We begin with an 85-residue minibinder and its target, an alpha/beta hydrolase family protein from Ligilactobacillus animalis.

The target sequence is: MNYPLVSGEGGTTDLKFVRCKIFAVIEKYSEYILYVLGDSYGGYLASLLTDISRIKEVIVASGFISLRYQYLFSTERSWLKEYMDKGATDFFEIVQKKRVNSPILFIQGSADETTPIIQFDILKNNMKVHKLIGFKHREKGDKLNEVLKIILSQINK

The starting binder is: MSETERAVRALRRLERVLRRRVRRLRREGRHRAARRTLARYGLAKFARVMLSDDDDNGIPSPRLDDDDDDVIDDLGVVVVFRDPA

This is the structural model for those sequences.
């Protein structure tokens, strides 16, 4: 399925779209503290916004940080290869270029087989991974409530 | 309709209520209450995003923003505001 806002350039177009909207709200709400939350693919996009220092914290739930890692464990997802072939970046590249200017928290299930937690093992101390033991990808019900409580506690600090 | 679909509808209604409440609390000068309400508004949106079906590729189902809302909820990305003081 193609997103209405996705062009043939894959994640680059999605990222440009989200960035434009983020900068618009930064201007309109300059007096507020801004958090950016990302879920799954939205977590991948959110991680790429960490160059924006105006963001107090980026919080990613059930996301991924490596296109190559995801493709190696999910070869059915041809869009991952397409993104890489078209030069889409990922969070690992931003880390290597020292462009992580906002804090980031990853909330990740240990039993998540869609976006496996092992890809986060290489992250540095200022990029925290909150492991949820036994959680699968995008849990519902009471487990979703546990994720939301973690997010709320971060925002209310 | 499914339990998930009912939850999504309920969250959309809650989002509208919370948005109106934030506006009211700001007009009344109740900034701490408005701040708390705005954060809950953003979390309600994120809960709705997490409950939405994704496609088989792990990409959340797209939802075009029908409201010209100041808050982003596209492509699985949600913005949450907190009043600094």
């Amino acid at each position: 399925m193609n997103y209405p806002l996705v062009s043939g350039e894959g994640g680059t177009t999605d990222l440009k779209f989200v960035r434009c909207k983020i900068f618009a709200v930064i201007e309109k709400y300059s007096e507020y503290i801004l958090y950016v939350l990302g879920d799954s693919y939205g977590g991948y996009l959110a991680s790429l916004l960490t160059d924006i220092s105006r963001i107090k914290e980026v919080i990613v739930a059930s996301g991924f940080i490596s296109l190559r890692y995801q493709y190696l464990f999910s070869t059915e997802r041809s869009w991952l290869k397409e993104y890489m072939d078209k030069g889409a970046t990922d969070f690992f590249e931003i880390v290597q270029k020292k462009r992580v200017n906002s804090p980031i928290l990853f909330i990740q299930g240990s039993a998540d087989e869609t976006t496996p937690i092992i890809q986060f093992d290489i992250l540095k101390n200022n990029m925290k991974v909150h492991k949820l033991i036994g959680f699968k990808h995008r849990e519902k019900g009471d487990k979703l409530n546990e994720v939301l409580k973690i997010i709320l506690s971060q925002i209310n600090k | 309709m499914s339990e998930t679909e009912r939850a999504v509808r309920a969250l959309r209604r809650l989002e509208r209520v919370l948005r109106r409440r934030v506006r009211r609390l700001r007009r009344e000068g109740r900034h701490r209450a408005a701040r708390r309400t705005l954060a809950r508004y953003g979390l309600a949106k994120f809960a709705r995003v997490m409950l939405s079906d994704d496609d088989d590729n792990g990409i959340p189902s797209p939802r075009l923003d029908d409201d010209d809302d100041d808050v982003i909820d596209d492509l699985g990305v949600v913005v949450v505001f907190r009043d600094p003081a």

All the structures and binding effects here are computed, not measured.

The binder lays a strand, V77 to R82, alongside a target strand, with backbone hydrogen bonds to target I33, Y35 and L37. Just before that strand, a short helix sets binder L75 against target Y3, D14 and L45. Another binder helix brings F46, A47, M50 and L51 onto a hydrophobic surface that includes target L144, V147, L148 and I151, while the nearby backbone hydrogen-bonds to target R138.

Every replacement is in the binder, and each variant is compared with the baseline, the best design so far.

## Variant 1: G76S/V77K

Binder G76 makes a backbone hydrogen bond with target D39, and V77 rests against target G42 and L45. With serine and lysine in their places, computed binding goes down.

No reliable pose emerges, so we can only infer why. Lysine brings a charge to a nonpolar spot, and serine adds a side chain where there may be little room. Either could be responsible.

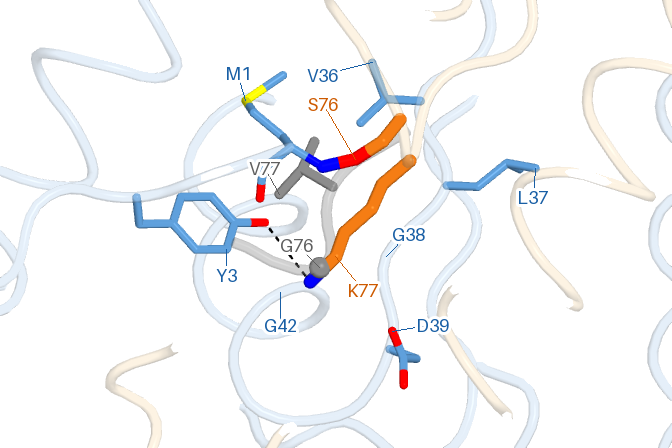
G76S/V77K near target L37, G38, D39 and G42, with old side chains in gray, new ones in orange and target residues in blue. In every panel, a dashed line is a polar contact in that particular model; only those that persist from model to model count as bonds in the text.

## Variant 2: L51F/V78T

Binder L51 touches target L144, while V78 pairs its backbone with target L37. This variant also lowers computed binding, and we keep the starting design.

Again the binder cannot be placed with confidence. Phenylalanine may be too bulky beside target L144, or threonine's hydroxyl may be poorly accommodated in the paired strand.

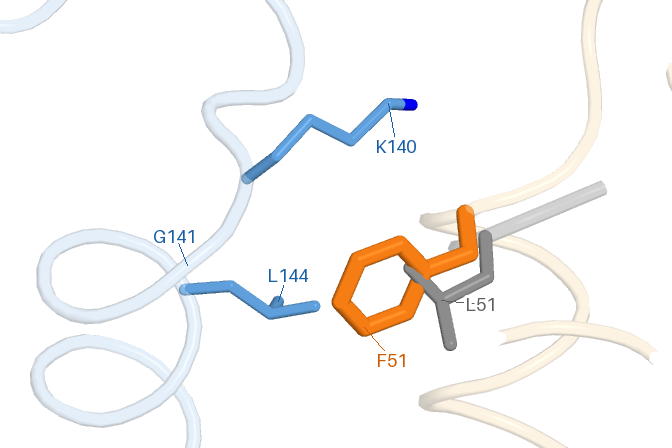
L51F beside target K140, G141 and L144.

## Variant 3: L75Y

Now take binder L75, which contacts target Y3, D14 and L45 and shares a backbone hydrogen bond with target G42. When it becomes tyrosine, computed binding goes up, and L75Y joins the baseline.

The tyrosine keeps the backbone bond, reaches target F17, V18 and Y41, and hydrogen-bonds to target D14. Its broad ring probably fills this largely hydrophobic site more completely than leucine does.

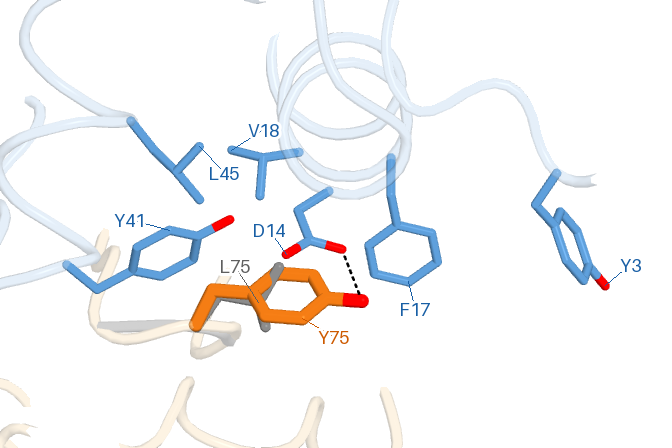
L75Y among target D14, F17, V18, Y41 and L45.

## Variant 4: Y75I

Here isoleucine replaces that tyrosine, which spans target D14, F17, V18, Y41 and L45. Computed binding goes down sharply.

Isoleucine touches only target V18 and L45, the backbone bond to target G42 disappears, and the binder shifts its pose. Being hydrophobic is apparently not enough. A short side chain that branches next to the backbone probably lacks the reach and shape for this site.

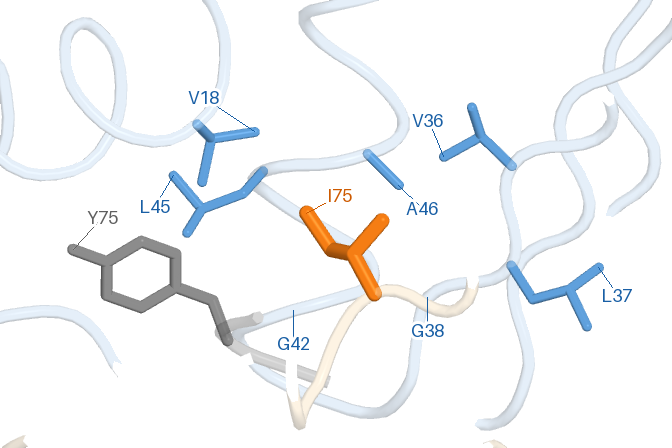
Y75I near target V18, G42 and L45, with the old binder laid onto the new pose.

## Variant 5: A47Q/D54E/D55A

Binder A47 touches target L148. Binder D54 forms a salt bridge with target R138 but also sits near the negative charge of target D39, and D55 has no lasting contact. Together, the replacements send computed binding up, and all three are carried forward.

Q47 still touches target L148, A55 stays free, and E54 hydrogen-bonds to target S40. Easing the repulsion from target D39 may help, though we cannot credit any one replacement. The gain comes despite the loss of two salt bridges, the one at position 54 and another between binder D70 and target K28.

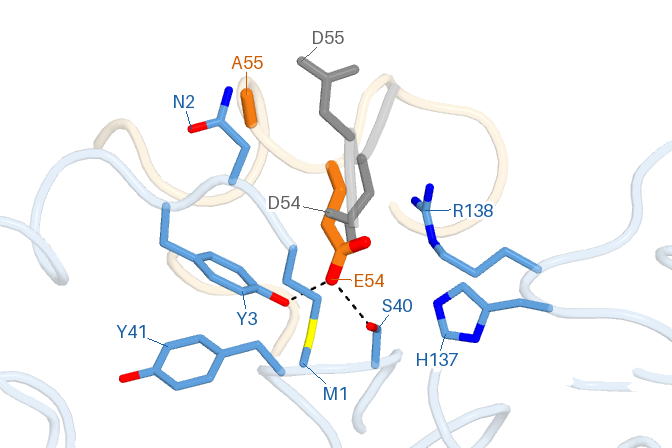
D54E/D55A near target Y3, S40, H137 and R138.

## Variant 6: V78S/V80F

Both valines belong to the binder's strand. V78 pairs with target L37, and V80 pairs with target Y35 while leaning on target L37 and I155. With serine and phenylalanine, computed binding goes down a long way.

The backbone bonds survive, but F80 lies against target Y35 and I155 and leaves L37. The ring may fit poorly, and serine favors a strand less than valine does. Intact backbone pairing alone does not preserve predicted binding.

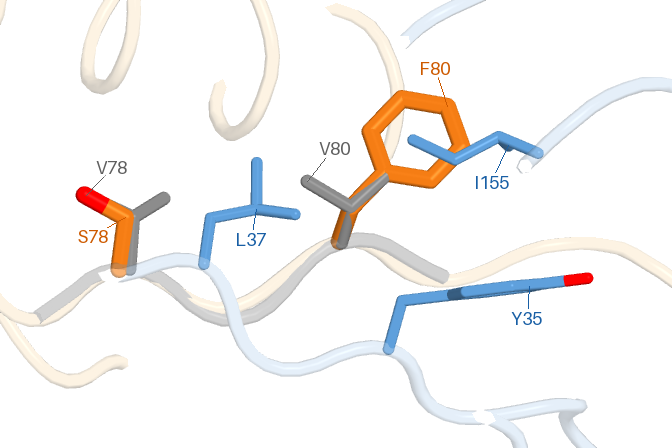
V78S/V80F with target Y35, L37 and I155.

## Variant 7: L38Y/E54D/Y75L

Binder L38 rests on target Y32, E54 bonds to target S40, and Y75 fills the site around target F17 and V18. Putting tyrosine at 38 and restoring the other two starting residues takes computed binding far down.

Y38 only grazes target Y29, D54 has no stable partner, and L75 gives up target F17, V18 and Y41. Given variant 3, losing the tyrosine at 75 probably contributes, but all three positions lose contact.

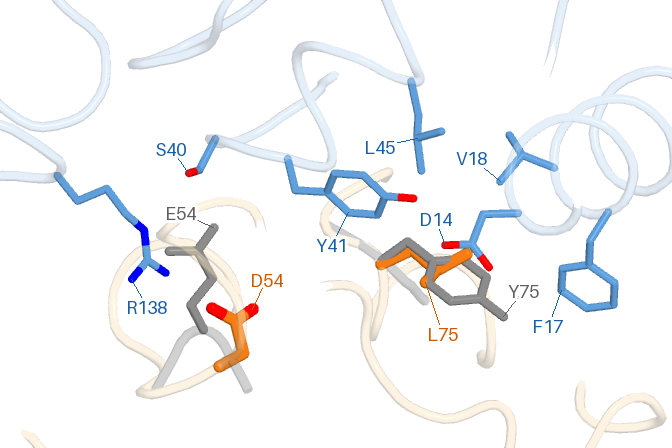
E54D/Y75L with target D14, F17, V18, S40 and R138.

## Variant 8: F46N/A85M

Binder F46 lies across target L37, G38, D39 and I151, whereas the terminal A85 just brushes target I33. Computed binding goes down steeply for this pair.

There is no trustworthy pose to inspect. The likelier cause is exchanging a large, well-packed ring for a small polar amide, although F46N is not tested alone.

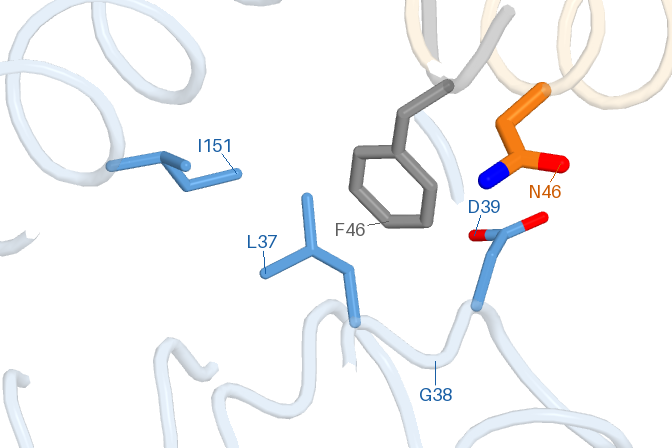
F46N by target L37, G38, D39 and I151, with the variant laid onto the earlier design's pose.

## Variant 9: L51I/Y75M/R82K

Binder L51 meets target L144, and Y75 sits in its site by target F17. R82 pairs with target I33 and also touches target Y35 and I155. After all three replacements, computed binding is about the same, so the baseline stands.

I51 and K82 preserve their predecessors' main contacts, and M75 reaches target D14, F17 and L45. Long, flexible methionine seems able to stand in for the ring, at least in this combination. Notice that it reaches target F17, which leucine and isoleucine miss.

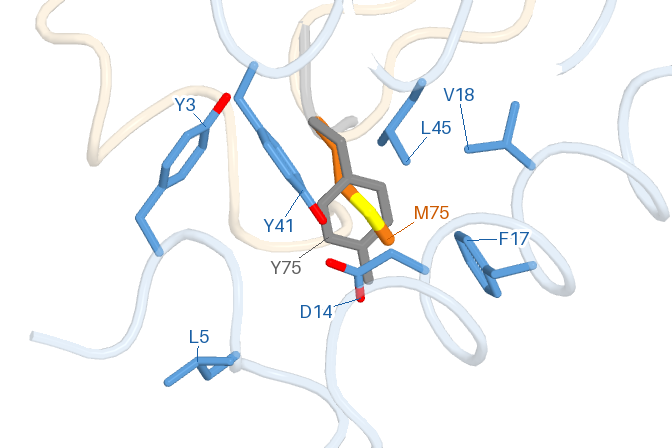
Y75M among target D14, F17, V18 and L45.

## Variant 10: R35Y/E54P

Binder R35 lies against target Y32, and E54 hydrogen-bonds to target S40. Tyrosine and proline leave computed binding essentially unchanged, and neither is kept.

The new tyrosine retains target Y32 and adds a hydrogen bond to target E31. Proline gives up the bond to target S40 and touches target R138. Gains and losses may cancel, or neither position may matter much.

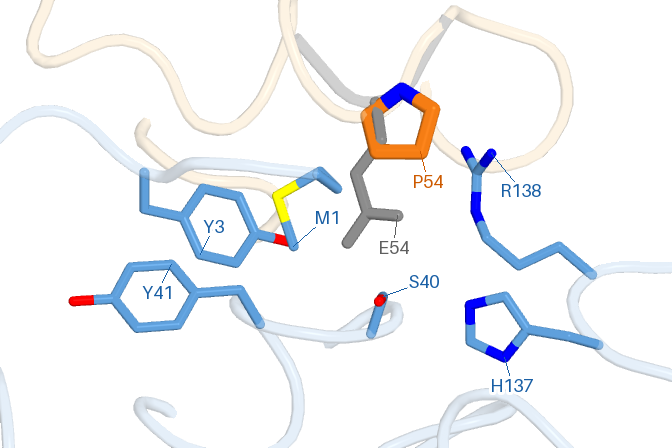
E54P near target S40, H137 and R138.

## Variant 11: V77A

In the baseline, binder V77 nestles against target V18, G42 and L45. Trim it to alanine, and computed binding goes down markedly.

Alanine makes only glancing contact with target L37, G38 and G42. Because this replacement comes alone, we can assign the loss to position 77. Valine's two methyl groups probably fill a hydrophobic hollow that alanine leaves empty.

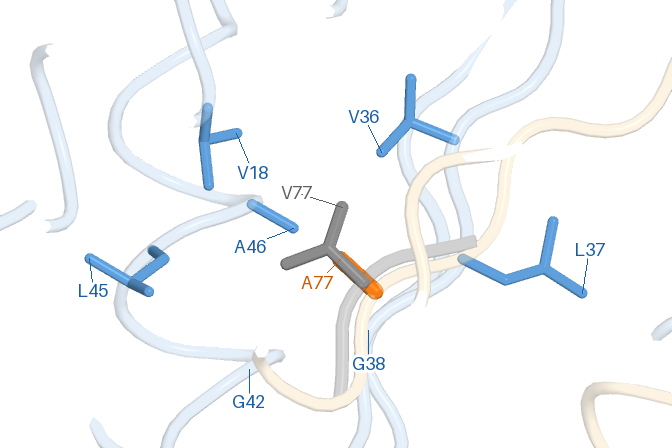
V77A among target V18, L37, G38, G42 and L45.

## Variant 12: A39F/S52A

Binder A39 has no consistent contact with the target, and S52 hydrogen-bonds through its backbone to target R138. Computed binding goes up with this pair, and both enter the baseline.

F39 reaches target I155, while A52 keeps the backbone bond, which needs no serine hydroxyl. Binder L51 gains a backbone bond to target K140, and R82 trades its hydrogen bond to target I155 for one to N156. Added hydrophobic coverage by the ring is a plausible explanation, but S52A may contribute too.

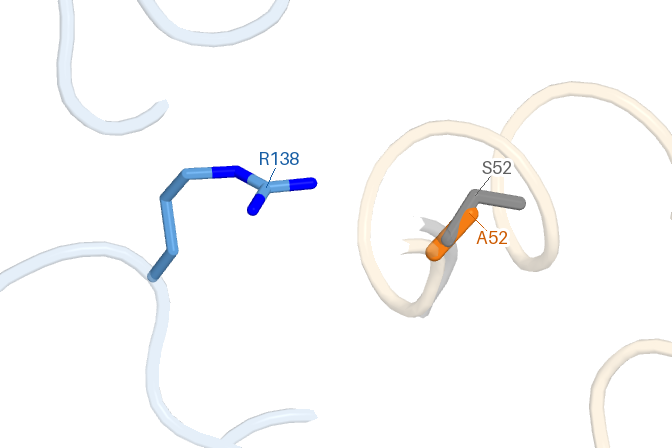
S52A beside target R138.

## Variant 13: V77N

We return to binder V77, seated on target G42 and L45, and make it asparagine. Computed binding goes down by a wide margin.

Asparagine touches target G42 and A46 but loses L45. It is close to valine in size, but its amide probably pays a price for leaving water without finding a hydrogen-bond partner. Together with alanine, it suggests that this site needs both bulk and a nonpolar surface.

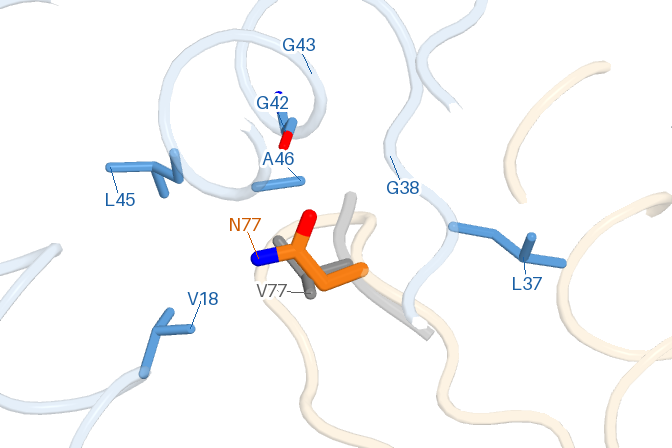
V77N near target G42, L45 and A46.

## Variant 14: M50W/Y75H

Binder M50 now contacts target D39, L144, V147, L148 and I151, and Y75 contacts target V6, D14, F17, V18 and L45. Tryptophan and histidine drive computed binding strongly down.

W50 picks up target A61, S62 and R138 but leaves L148 and I151, and the backbone bonds to target K140 vanish. H75 loses target V6, F17 and V18. Tryptophan may be too large and histidine too small and polar, and we cannot separate the two effects.

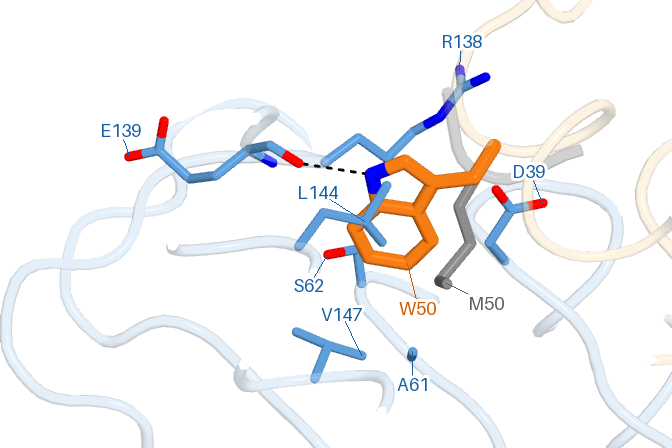
M50W with target D39, A61, S62, R138, L144 and V147.

## Variant 15: I72L/R82N

Binder I72 touches target F17, V18 and K21. R82 lies along target I33, Y35 and I155 and hydrogen-bonds to target N156. With leucine and asparagine, computed binding holds roughly level, and the baseline stays.

L72 retains target V18 and K21. N82 loses the bond to target N156 but keeps its backbone pairing with I33. As with lysine earlier, that pairing may matter more than having arginine here.

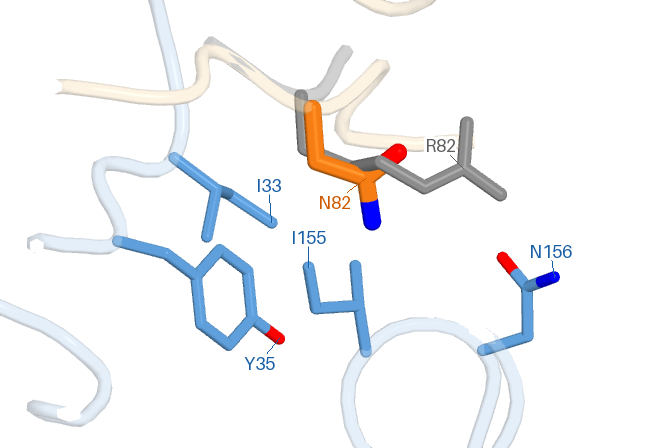
R82N beside target I33, Y35, I155 and N156.

## Variant 16: P84I

Near the binder's end, P84 only skims target E31 and I33. Isoleucine makes little difference to computed binding and is not carried forward.

It settles against target E31, while binder R82 loses its packing against target I33. This position probably lies too near the rim of the interface to count for much.

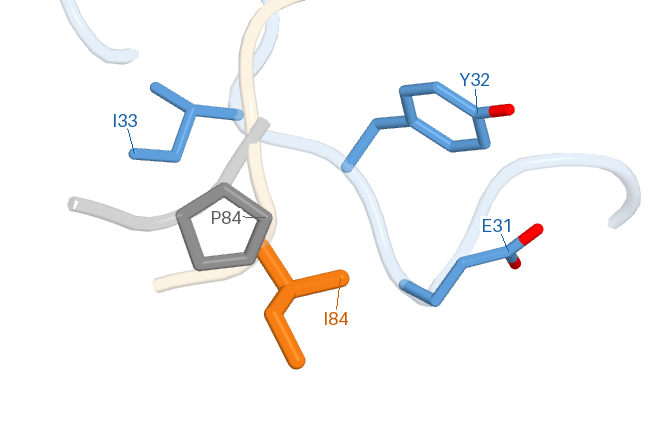
P84I next to target E31, Y32 and I33.

## Variant 17: E54P/D68E/F81L

Binder E54 now touches target M1, Y3 and R138, bonds to S40 and sits near the like charge of D39. Binder D68 has no regular partner, and F81 covers target V25, Y29, Y32 and L34. Computed binding hardly moves with these replacements, so we keep the baseline.

P54 touches target R138, E68 remains free, and L81 holds on to target Y29 and Y32. A smaller hydrophobic residue may suffice at 81, or removing the repulsion at 54 may offset the lost contacts.

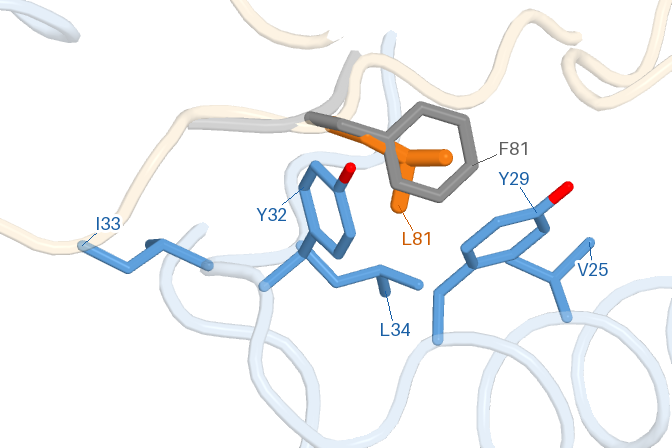
F81L against target V25, Y29, Y32 and L34.

## Variant 18: Y75E

Glutamate replaces binder Y75, which lies against target V6, D14, F17, V18 and L45. Computed binding goes down heavily.

No dependable pose is found. The likely trouble is a negative charge placed among hydrophobic side chains and next to target D14, which is itself negative.

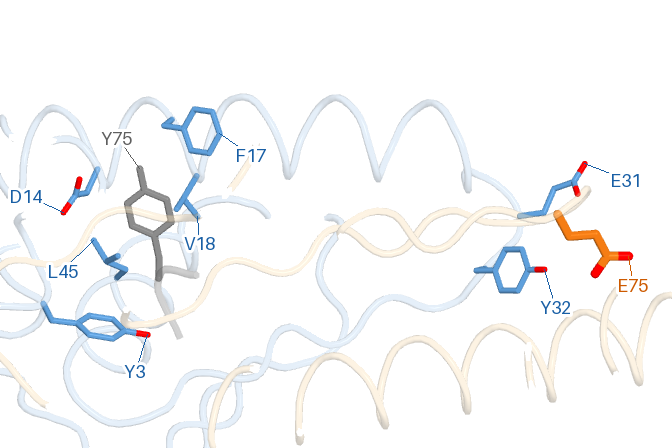
Y75E near target D14, F17, V18 and L45, with the variant laid onto the earlier design's pose.

## What the predictions favor

The best design overall is variant 12, which carries A39F/A47Q/S52A/D54E/D55A/L75Y. Its computed binding is far above that of the start, and its interface is predicted with confidence.

Its sequence is: MSETERAVRALRRLERVLRRRVRRLRREGRHRAARRTLFRYGLAKFQRVMLADEADNGIPSPRLDDDDDDVIDDYGVVVVFRDPA

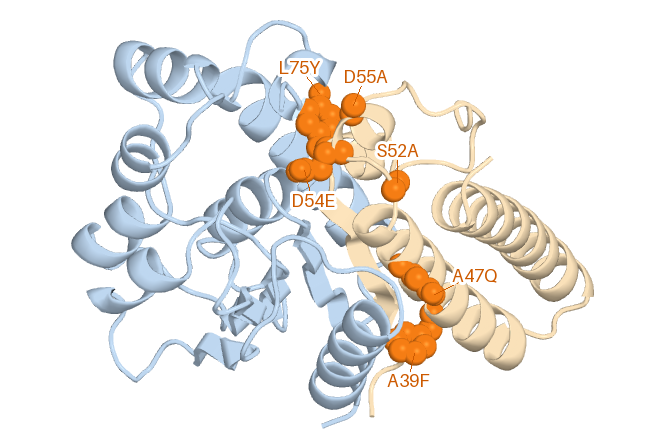
The whole final complex, with the target in pale blue, the binder in pale orange and side chains that differ from the start as orange spheres.

The predictions favor a binder strand that pairs with target I33, Y35 and L37, with two well-fitted side chains near its start. Binder position 75 does best with tyrosine, and methionine is tolerated in combination. Both reach target F17. Position 77 calls for a compact hydrophobic residue, with valine the best of those tried.

On the binder's helix, the favored pattern is F46 and M50 against the hydrophobic surface from target L144 to I151, with F39 extending to target I155 and backbone bonds holding target R138 and K140. The evidence for these residues, and for keeping binder G76, V78 and V80, comes from combined replacements and is less certain. Binder positions 35, 72, 81, 82 and 84 appear more forgiving.

For predicted binding, avoid a negative charge or a short branched side chain at 75, and an undersized or polar one at 77. Be wary, too, of polar residues at 46 and 78 and of large rings at 50, 51 and 80.